# An antibody Fv against a Micromonospora helix-turn-helix regulator

A tryptophan stood out on one helix of the site, with leucines and alanines nearby and charged residues farther out. The target was a helix-turn-helix transcriptional regulator from Micromonospora, possibly just one domain of it, and the binder was an antibody Fv. Every structure and outcome here came from computation, and no affinity was measured.

Target sequence: MTRSRAQDLNVCGVTAAIAVIDGKWKTALLWLLESGPRRPGELRRQLPGLTEKVLTQALREMEGDGLVHREAYEVLPLKTEYSLTTFGRELAEALAPLSDWGHRRLDKLAEARTAS

Starting Fv: VH: EVQLVESGGGLVQPGGSLRLSCAASGFSLYYYVMHWVRQAPGKGLEWVASIVESFGWISYADSVKGRFTISADTSKNTAYLQMNSLRAEDTAVYYCARSLPGFETRKDAFDYWGQGTLVTVSS VL: DIQMTQSPSSLSASVGDRVTITCRASQSISSYLAWYQQKPGKAPKLLIYSASSLQSGVPSRFSGSRSGTDFTLTISSLQPEDFATYYCQQSLQTPLTFGQGTKVEIK

In silico complex, binder last:
């Protein structure tokens, strides 16, 4: 049966990559964590629409996918930081050319609108 | 062609407020990092605040946290800086600028700048 | 916070001279470093991004280089229009920080 052509075009790697960044906030979190470790409060302050519950769930999922590492320090007050794993950093690197492609497309749409 | 045009500067007393505007054309600000950078007379450049609408990301310099609010209106393609509780040391030319929010090069250089708007805080 | 220490604070040179300006980061910033030119009364203009990449429309006499946390802007043959103040800027993380500037005066 030829029905598998769509699934032959289903590059399992691409589908898997999309699944680990699925959701409103995971791309933004990867972006913020690319430059170094962040505390949850810092992430929320820099992403004002992000609630503590949604952040906690997103980070838990990203940790489960092997993208982020959670470090808890036993100091007062208690301190938790998140950082990218090597695997998470590899994903961020893979997103760079896709981000570039997306920006080129949007620039073309903006040019078309200003020309009309 | 990419253009950034600031407006809203002027003379204001200490404790007062101003709202600066940065009208963007030739690109959608939604997908770029928009920045405010200020320069006090005869001094160097100081970053003030940044916003990415597409991520909902905002960051402020410590010197303005709690007093200034950066925002944007995608339908008007305009970024704003609401400045409250102004002080004499906030006197500066305020520039808006953009950069590309890409991975690996997340905070690329500021490739386009406006010409600036002067804010003077004086009794 | 990442401090950018720029030197010299000012210099004078003749047309045709090779001019070198340096900038040191207080910690590793990889190649996330930009150089700007600013003339009196004007907005800064981007010259170099990613430490060594020349911005479109910038004359090839400008170049940038990196050695660890030390960054260098070089003007290979100074021209009269290069009278300006030059700033480095780290673009790795907020707070984004600039060097204090180098004023280049032409004799």
């Amino acid at each position: 049966m030829t029905r598998s052509r769509a699934q032959d075009l289903n590059v399992c790697g691409v589908t898997a990559a999309i699944a680990v960044i699925d959701g409103k906030w995971k791309t933004a979190l990867l972006w913020l964590l690319e430059s170094g470790p962040r505390r949850p409060g810092e992430l929320r302050r820099q992403l004002p629409g992000l609630t503590e519950k949604v952040l906690t769930q997103a980070l838990r999922e990203m940790e489960g996918d092997g993208l982020v590492h959670r470090e808890a320090y036993e100091v007062l007050p208690l301190k938790t930081e998140y950082s990218l794993t090597t695997f998470g950093r590899e994903l961020a690197e893979a997103l760079a050319p896709l981000s570039d492609w997306g920006h080129r497309r949007l620039d073309k749409l903006a040019e078309a609108r200003t020309a009309s | 062609e990419v253009q950034l045009v600031e407006s809203g500067g002027g003379l204001v007393q200490p404790g007062g407020s101003l709202r600066l505007s940065c009208a963007a054309s030739g690109f959608s600000l939604y997908y770029y990092v928009m920045h405010w950078v200020r320069q006090a007379p005869g001094k160097g450049l100081e970053w003030v605040a940044s916003i990415v609408e597409s991520f909902g990301w905002i960051s402020y310099a410590d010197s303005v946290k709690g007093r200034f609010t950066i925002s944007a209106d995608t339908s008007k393609n305009t970024a704003y800086l609401q400045m409250n509780s102004l002080r004499a040391e906030d006197t500066a030319v305020y520039y808006c600028a953009r950069s590309l929010p890409g991975f690996e090069t997340r905070k690329d250089a500021f490739d386009y700048w406006g010409q600036g708007t002067l804010v003077t805080v004086s009794s | 916070d990442i401090q950018m220490t720029q030197s010299p604070s000012s210099l004078s040179a003749s047309v045709g001279d090779r001019v070198t300006i340096t900038c040191r980061a207080s910690q590793s910033i990889s190649s996330y470093l930009a150089w700007y030119q600013q003339k009196p009364g004007k907005a800064p203009k981007l010259l170099i991004y990613s430490a060594s990449s020349l911005q479109s429309g910038v004359p090839s006499r400008f170049s940038g280089s990196r050695s660890g946390t030390d960054f260098t802007l070089t003007i290979s043959s100074l021209q009269p229009e290069d009278f300006a103040t030059y700033y480095c800027q780290q673009s790795l993380q907020t707070p984004l920080t600039f060097g204090q500037g180098t004023k280049v005066e032409i004799k």

Residues were numbered sequentially along each chain, not by an antibody scheme. In the starting model, target Trp31 lay among VH Phe55 and Trp57 of CDR-H2 and VH Pro101, Phe103 and Lys107 of CDR-H3. CDR-H1 met target His103, Leu106 and Asp107, while VL Leu92 rested against target Ser35. Each mutant was built on, and compared with, the best design so far, called the baseline.

## CDR-H3 and its neighbouring loops

With VH F103I, predicted binding went down sharply. VH Phe103 had nestled among target Thr27, Leu30, Trp31, Glu34, Ala92, Leu95 and Ala96, a largely nonpolar pocket between helices. The mutant could not be placed reliably on the target. Isoleucine is also hydrophobic, but it is shorter and branches near the backbone, so it probably could not fill the space as a flat ring did.

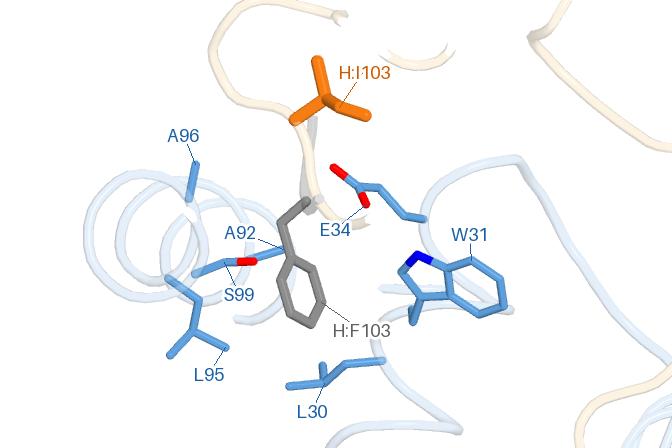
VH F103I laid onto the baseline pose near target Leu30, Trp31 and Leu95, with the old side chain in gray, the new one in orange and target residues in blue. Throughout, dashed lines are the polar contacts of just the one model drawn; the text follows the consensus of the predictions, so the two can differ.

For VH R106K, the predicted change in binding was essentially nil. Neither arginine nor lysine made lasting contact with the target, and the positive charge was preserved. VH Gly102 gained a backbone hydrogen bond to target Trp31, without evident benefit. The starting design remained the baseline.

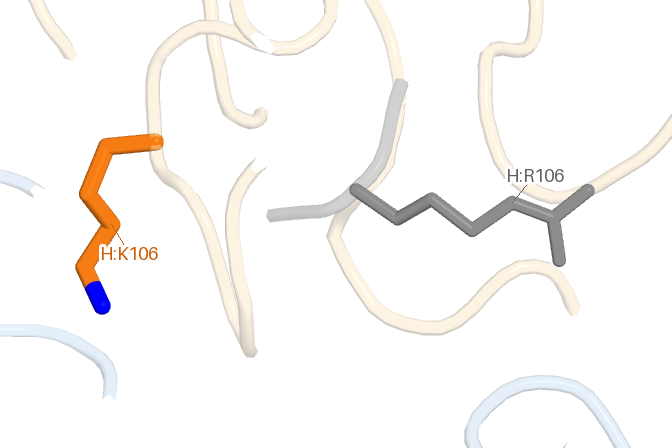
VH R106K, with the old binder laid onto the new pose and no target residue close enough to be drawn.

The binder bearing VH G102S + R106G was predicted to underperform the baseline. VH Gly102 had only grazed target Trp31 and Ser99, and VH Arg106 had no stable partner, yet the mutant's pose was uncertain. The old contacts explained little. Serine may have crowded the loop, or the new glycine may have loosened it, but the two effects could not be separated.

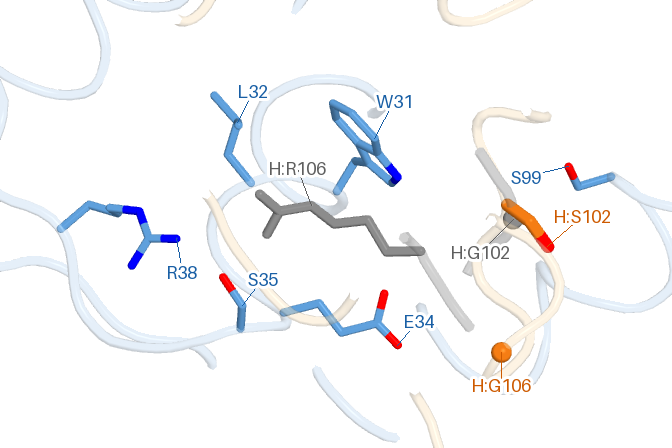
VH G102S + R106G, shown with target Trp31, Glu34, Ser35 and Ser99.

With VH Y32W + I58G, predicted binding fell steeply. VH Tyr32 had formed a hydrogen bond with target Asp107, and the backbone of VH Ile58 had formed one with the backbone of target Gln46. No dependable pose emerged for the mutant. Tryptophan lacks the tyrosine hydroxyl, and glycine, though still capable of a backbone bond, may have made CDR-H2 too flexible. Either could have been responsible.

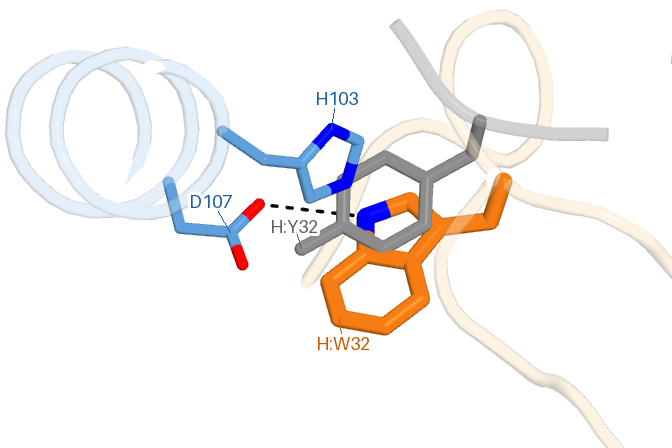
VH Y32W, shown with target His103 and Asp107.

For VH F103V, the computed change in binding was a large decrease. The ring's contacts with target Leu30, Trp31, Leu95 and their neighbours gave way to an unresolved pose. Valine is smaller still than isoleucine, which supported the inference that hydrophobicity alone was not enough in this pocket.

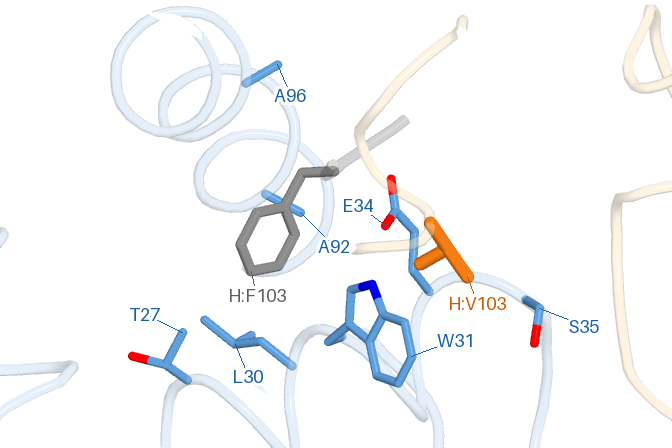
VH F103V laid onto the baseline pose, near target Leu30, Trp31, Ala92 and Ala96.

The Fv carrying VH F103T + R106L fell far short of the baseline in predicted binding, and its position on the target was unclear. Threonine offered the nonpolar pocket a short, polar side chain, while leucine removed a charge that had no regular partner. The single mutants at VH 103 made threonine the likelier cause, although this pair did not isolate it.

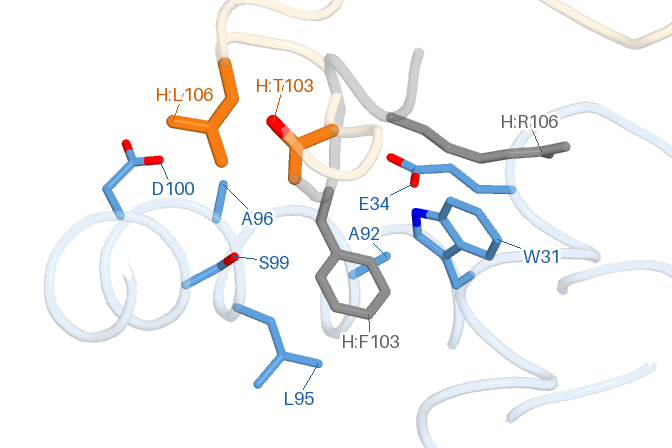
VH F103T + R106L laid onto the baseline pose, near target Trp31, Leu95, Ser99 and Asp100.

With VH Y32H + F103W, modelled binding dropped heavily. Neither the hydrogen bond from VH 32 to target Asp107 nor the pocket contacts of VH 103 could be confirmed, because the mutant had no trustworthy pose. Histidine may have been too short to reach the aspartate, and tryptophan, although aromatic, may have been too wide for the pocket.

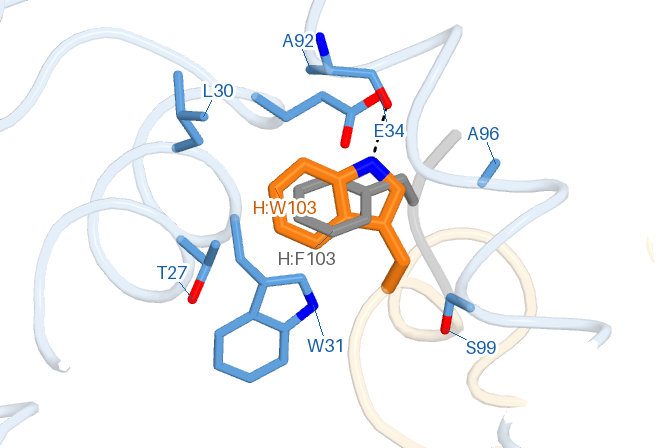
VH F103W, shown with target Thr27, Leu30, Trp31, Glu34 and Ala96.

For VH W57N + R106M, the predicted change was a large loss of binding. VH Trp57 had covered target Trp31, Leu32, Gln46 and Leu47 and formed a hydrogen bond with Gln46, whereas VH Arg106 had held no lasting contact. The mutant's placement was unreliable. Asparagine can form hydrogen bonds but offers little nonpolar surface, so lost packing was a plausible cause, though methionine could also have contributed.

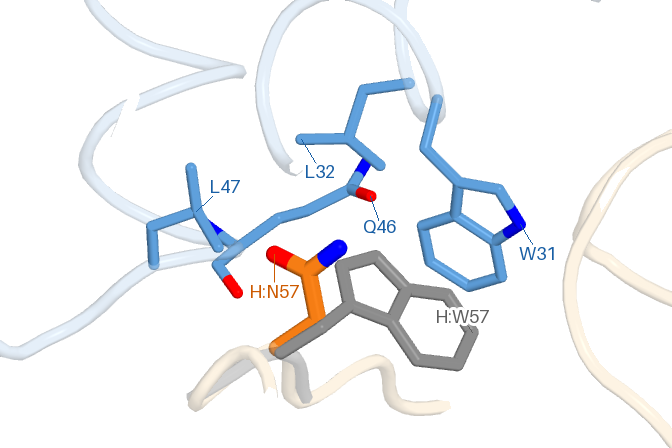
VH W57N laid onto the baseline pose, near target Trp31, Leu32, Gln46 and Leu47.

## The flanks of target Trp31

The binder bearing VH S28D + L100R outperformed the baseline in predicted binding. VH Ser28 had just brushed target Ala110, and aspartate made no consistent contact. VH Arg100 kept the leucine's packing against target His103 and added a salt bridge to target Asp107. Arginine's long stem and charged tip seemed well suited to this acidic stretch of helix, although it was not tested alone.

VH Tyr32 also came to lie against target His103, and the backbone of VH Gly102 bonded to target Trp31. Both substitutions were carried into the new baseline.

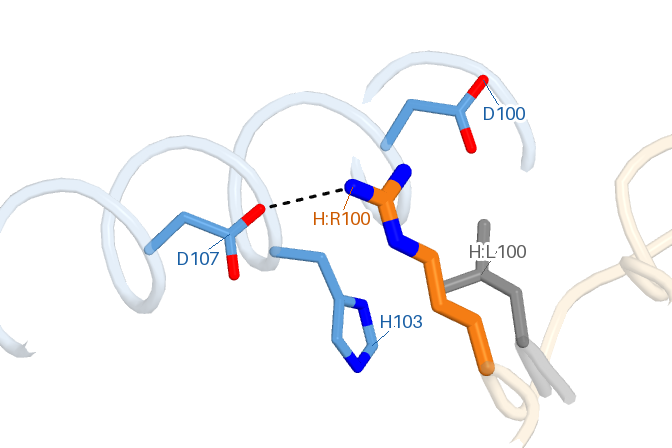
VH L100R, shown with target Asp100, His103 and Asp107.

With VH F55V + G102N, predicted binding went down markedly. VH Phe55 had lain across target Thr27, Ala28 and Trp31, and VH Gly102 had supplied its backbone hydrogen bond. The mutant yielded no credible pose. Valine may have left that shallow patch uncovered, and asparagine may have strained the loop beside the tryptophan, but their shares were unknown.

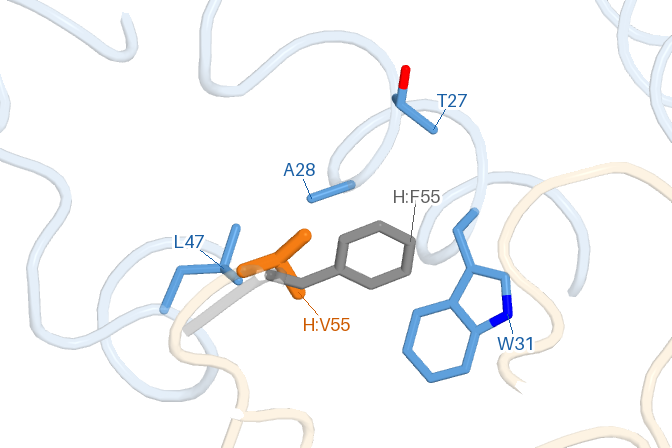
VH F55V laid onto the baseline pose, near target Thr27, Ala28, Trp31 and Leu47.

For VH G102N + F103W, the computed change in binding was a steep decrease. The glycine had bonded to target Trp31, and the phenylalanine had occupied the adjoining pocket. With both enlarged, the Fv could not be positioned with any certainty. Crowding was a reasonable inference, but each substitution appeared only in double mutants.

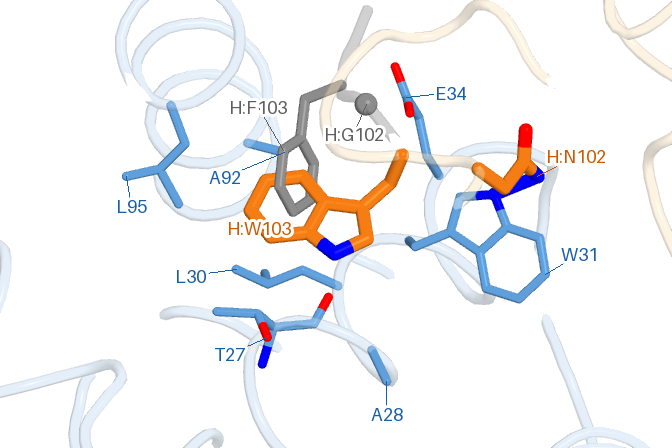
VH G102N + F103W, shown with target Leu30, Trp31, Glu34 and Leu95.

## CDR-L3 and the CDR-H2 face

The Fv with VL L92F was predicted to perform much like the baseline. Leucine and phenylalanine both rested against target Ser35, and the ring found no new partner. A small polar residue at the rim presumably offered little to a larger hydrophobic group. The substitution was not kept.

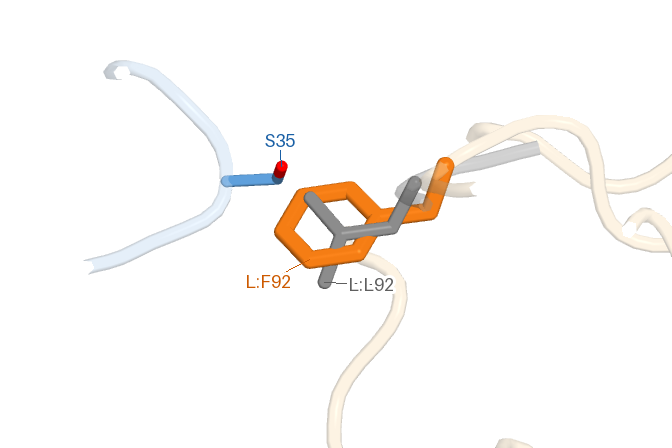
VL L92F, shown with target Ser35.

With VH W57F + D108F, predicted binding went up. VH Phe57 kept the packing against target Trp31, Leu32 and Gln46, while giving up target Leu47 and the hydrogen bond to Gln46. VH Asp108 had sat near the like charge of target Asp100, whereas VH Phe108 lay against target Trp31. Exchanging a likely repulsion for aromatic packing could explain the gain, but neither substitution was tried separately.

The surroundings shifted too. VL Thr94 formed a hydrogen bond with target Gln46, and VH Lys107 formed one with the backbone of target Trp31. VH Glu104 lost its contacts with target Glu34 and Glu93 and now lay near target Asp100, another like charge. This mutant became the baseline.

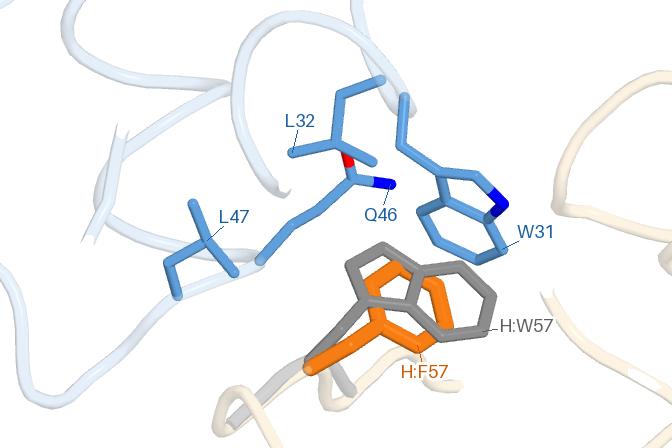
VH W57F, shown with target Trp31, Leu32, Gln46 and Leu47.

For VH V52L, the predicted change in binding was an increase. Valine had made no sustained contact, whereas leucine reached target Trp31, and VH Phe103 regained contact with target Glu34. As a lone substitution, it could take the credit, probably because the longer side chain filled a gap beside the tryptophan. It was kept.

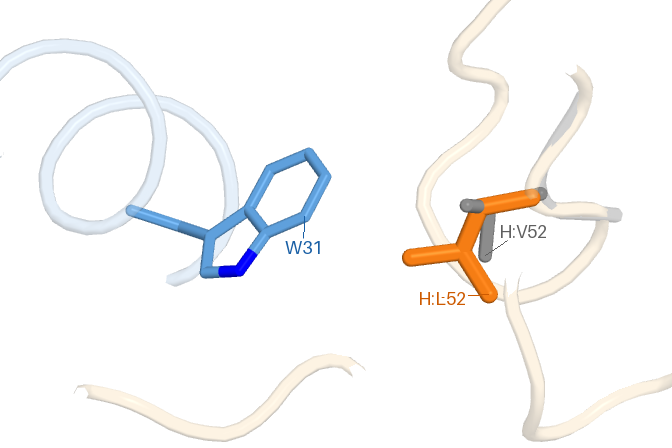
VH V52L, shown with target Trp31.

## The resulting interface

The best design overall carried VH S28D + V52L + W57F + L100R + D108F. Its predicted binding was far better than that of the start, and its modelled interface was well defined.

Final Fv: VH: EVQLVESGGGLVQPGGSLRLSCAASGFDLYYYVMHWVRQAPGKGLEWVASILESFGFISYADSVKGRFTISADTSKNTAYLQMNSLRAEDTAVYYCARSRPGFETRKFAFDYWGQGTLVTVSS VL: DIQMTQSPSSLSASVGDRVTITCRASQSISSYLAWYQQKPGKAPKLLIYSASSLQSGVPSRFSGSRSGTDFTLTISSLQPEDFATYYCQQSLQTPLTFGQGTKVEIK

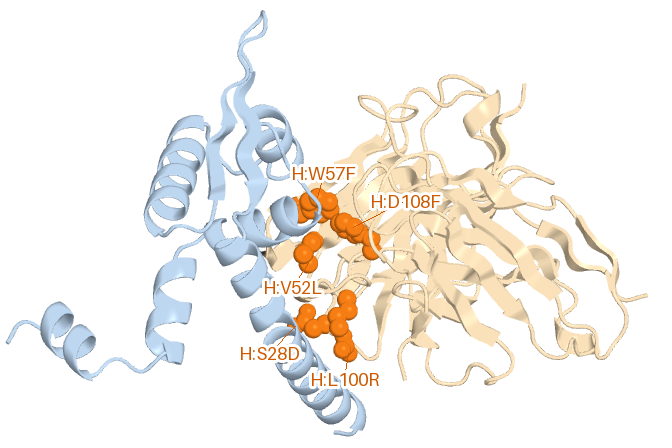
The whole final complex, with the target in pale blue, the binder in pale orange and the side chains that differ from the start as orange spheres.

The predictions favored enclosing target Trp31 in nonpolar and aromatic side chains, finally VH Val33, Leu52, Phe55, Phe57, Pro101, Phe103 and Phe108, with VH Lys107 alongside. Phenylalanine suited the pocket at VH 103 best of the residues tried. At VH 57, a smaller aromatic ring was accommodated.

Around this core, the models favored positive charge facing the target's acids. In the final pose, VH Arg100 paired with target Asp100 rather than Asp107, the previously idle VH Arg106 joined it, and VH Lys107 paired with target Glu34. VH Tyr32 bonded to target Asp107, while the VH Ile58 backbone and VL Thr94 held target Gln46.

The clearest thing to avoid was a shorter, branched side chain at VH 103. Double mutants argued, less firmly, against tryptophan there, replacing VH Gly102, Tyr32 or Ile58, and losing the rings at VH 55 or 57. Extra bulk at VL 92 brought no predicted benefit.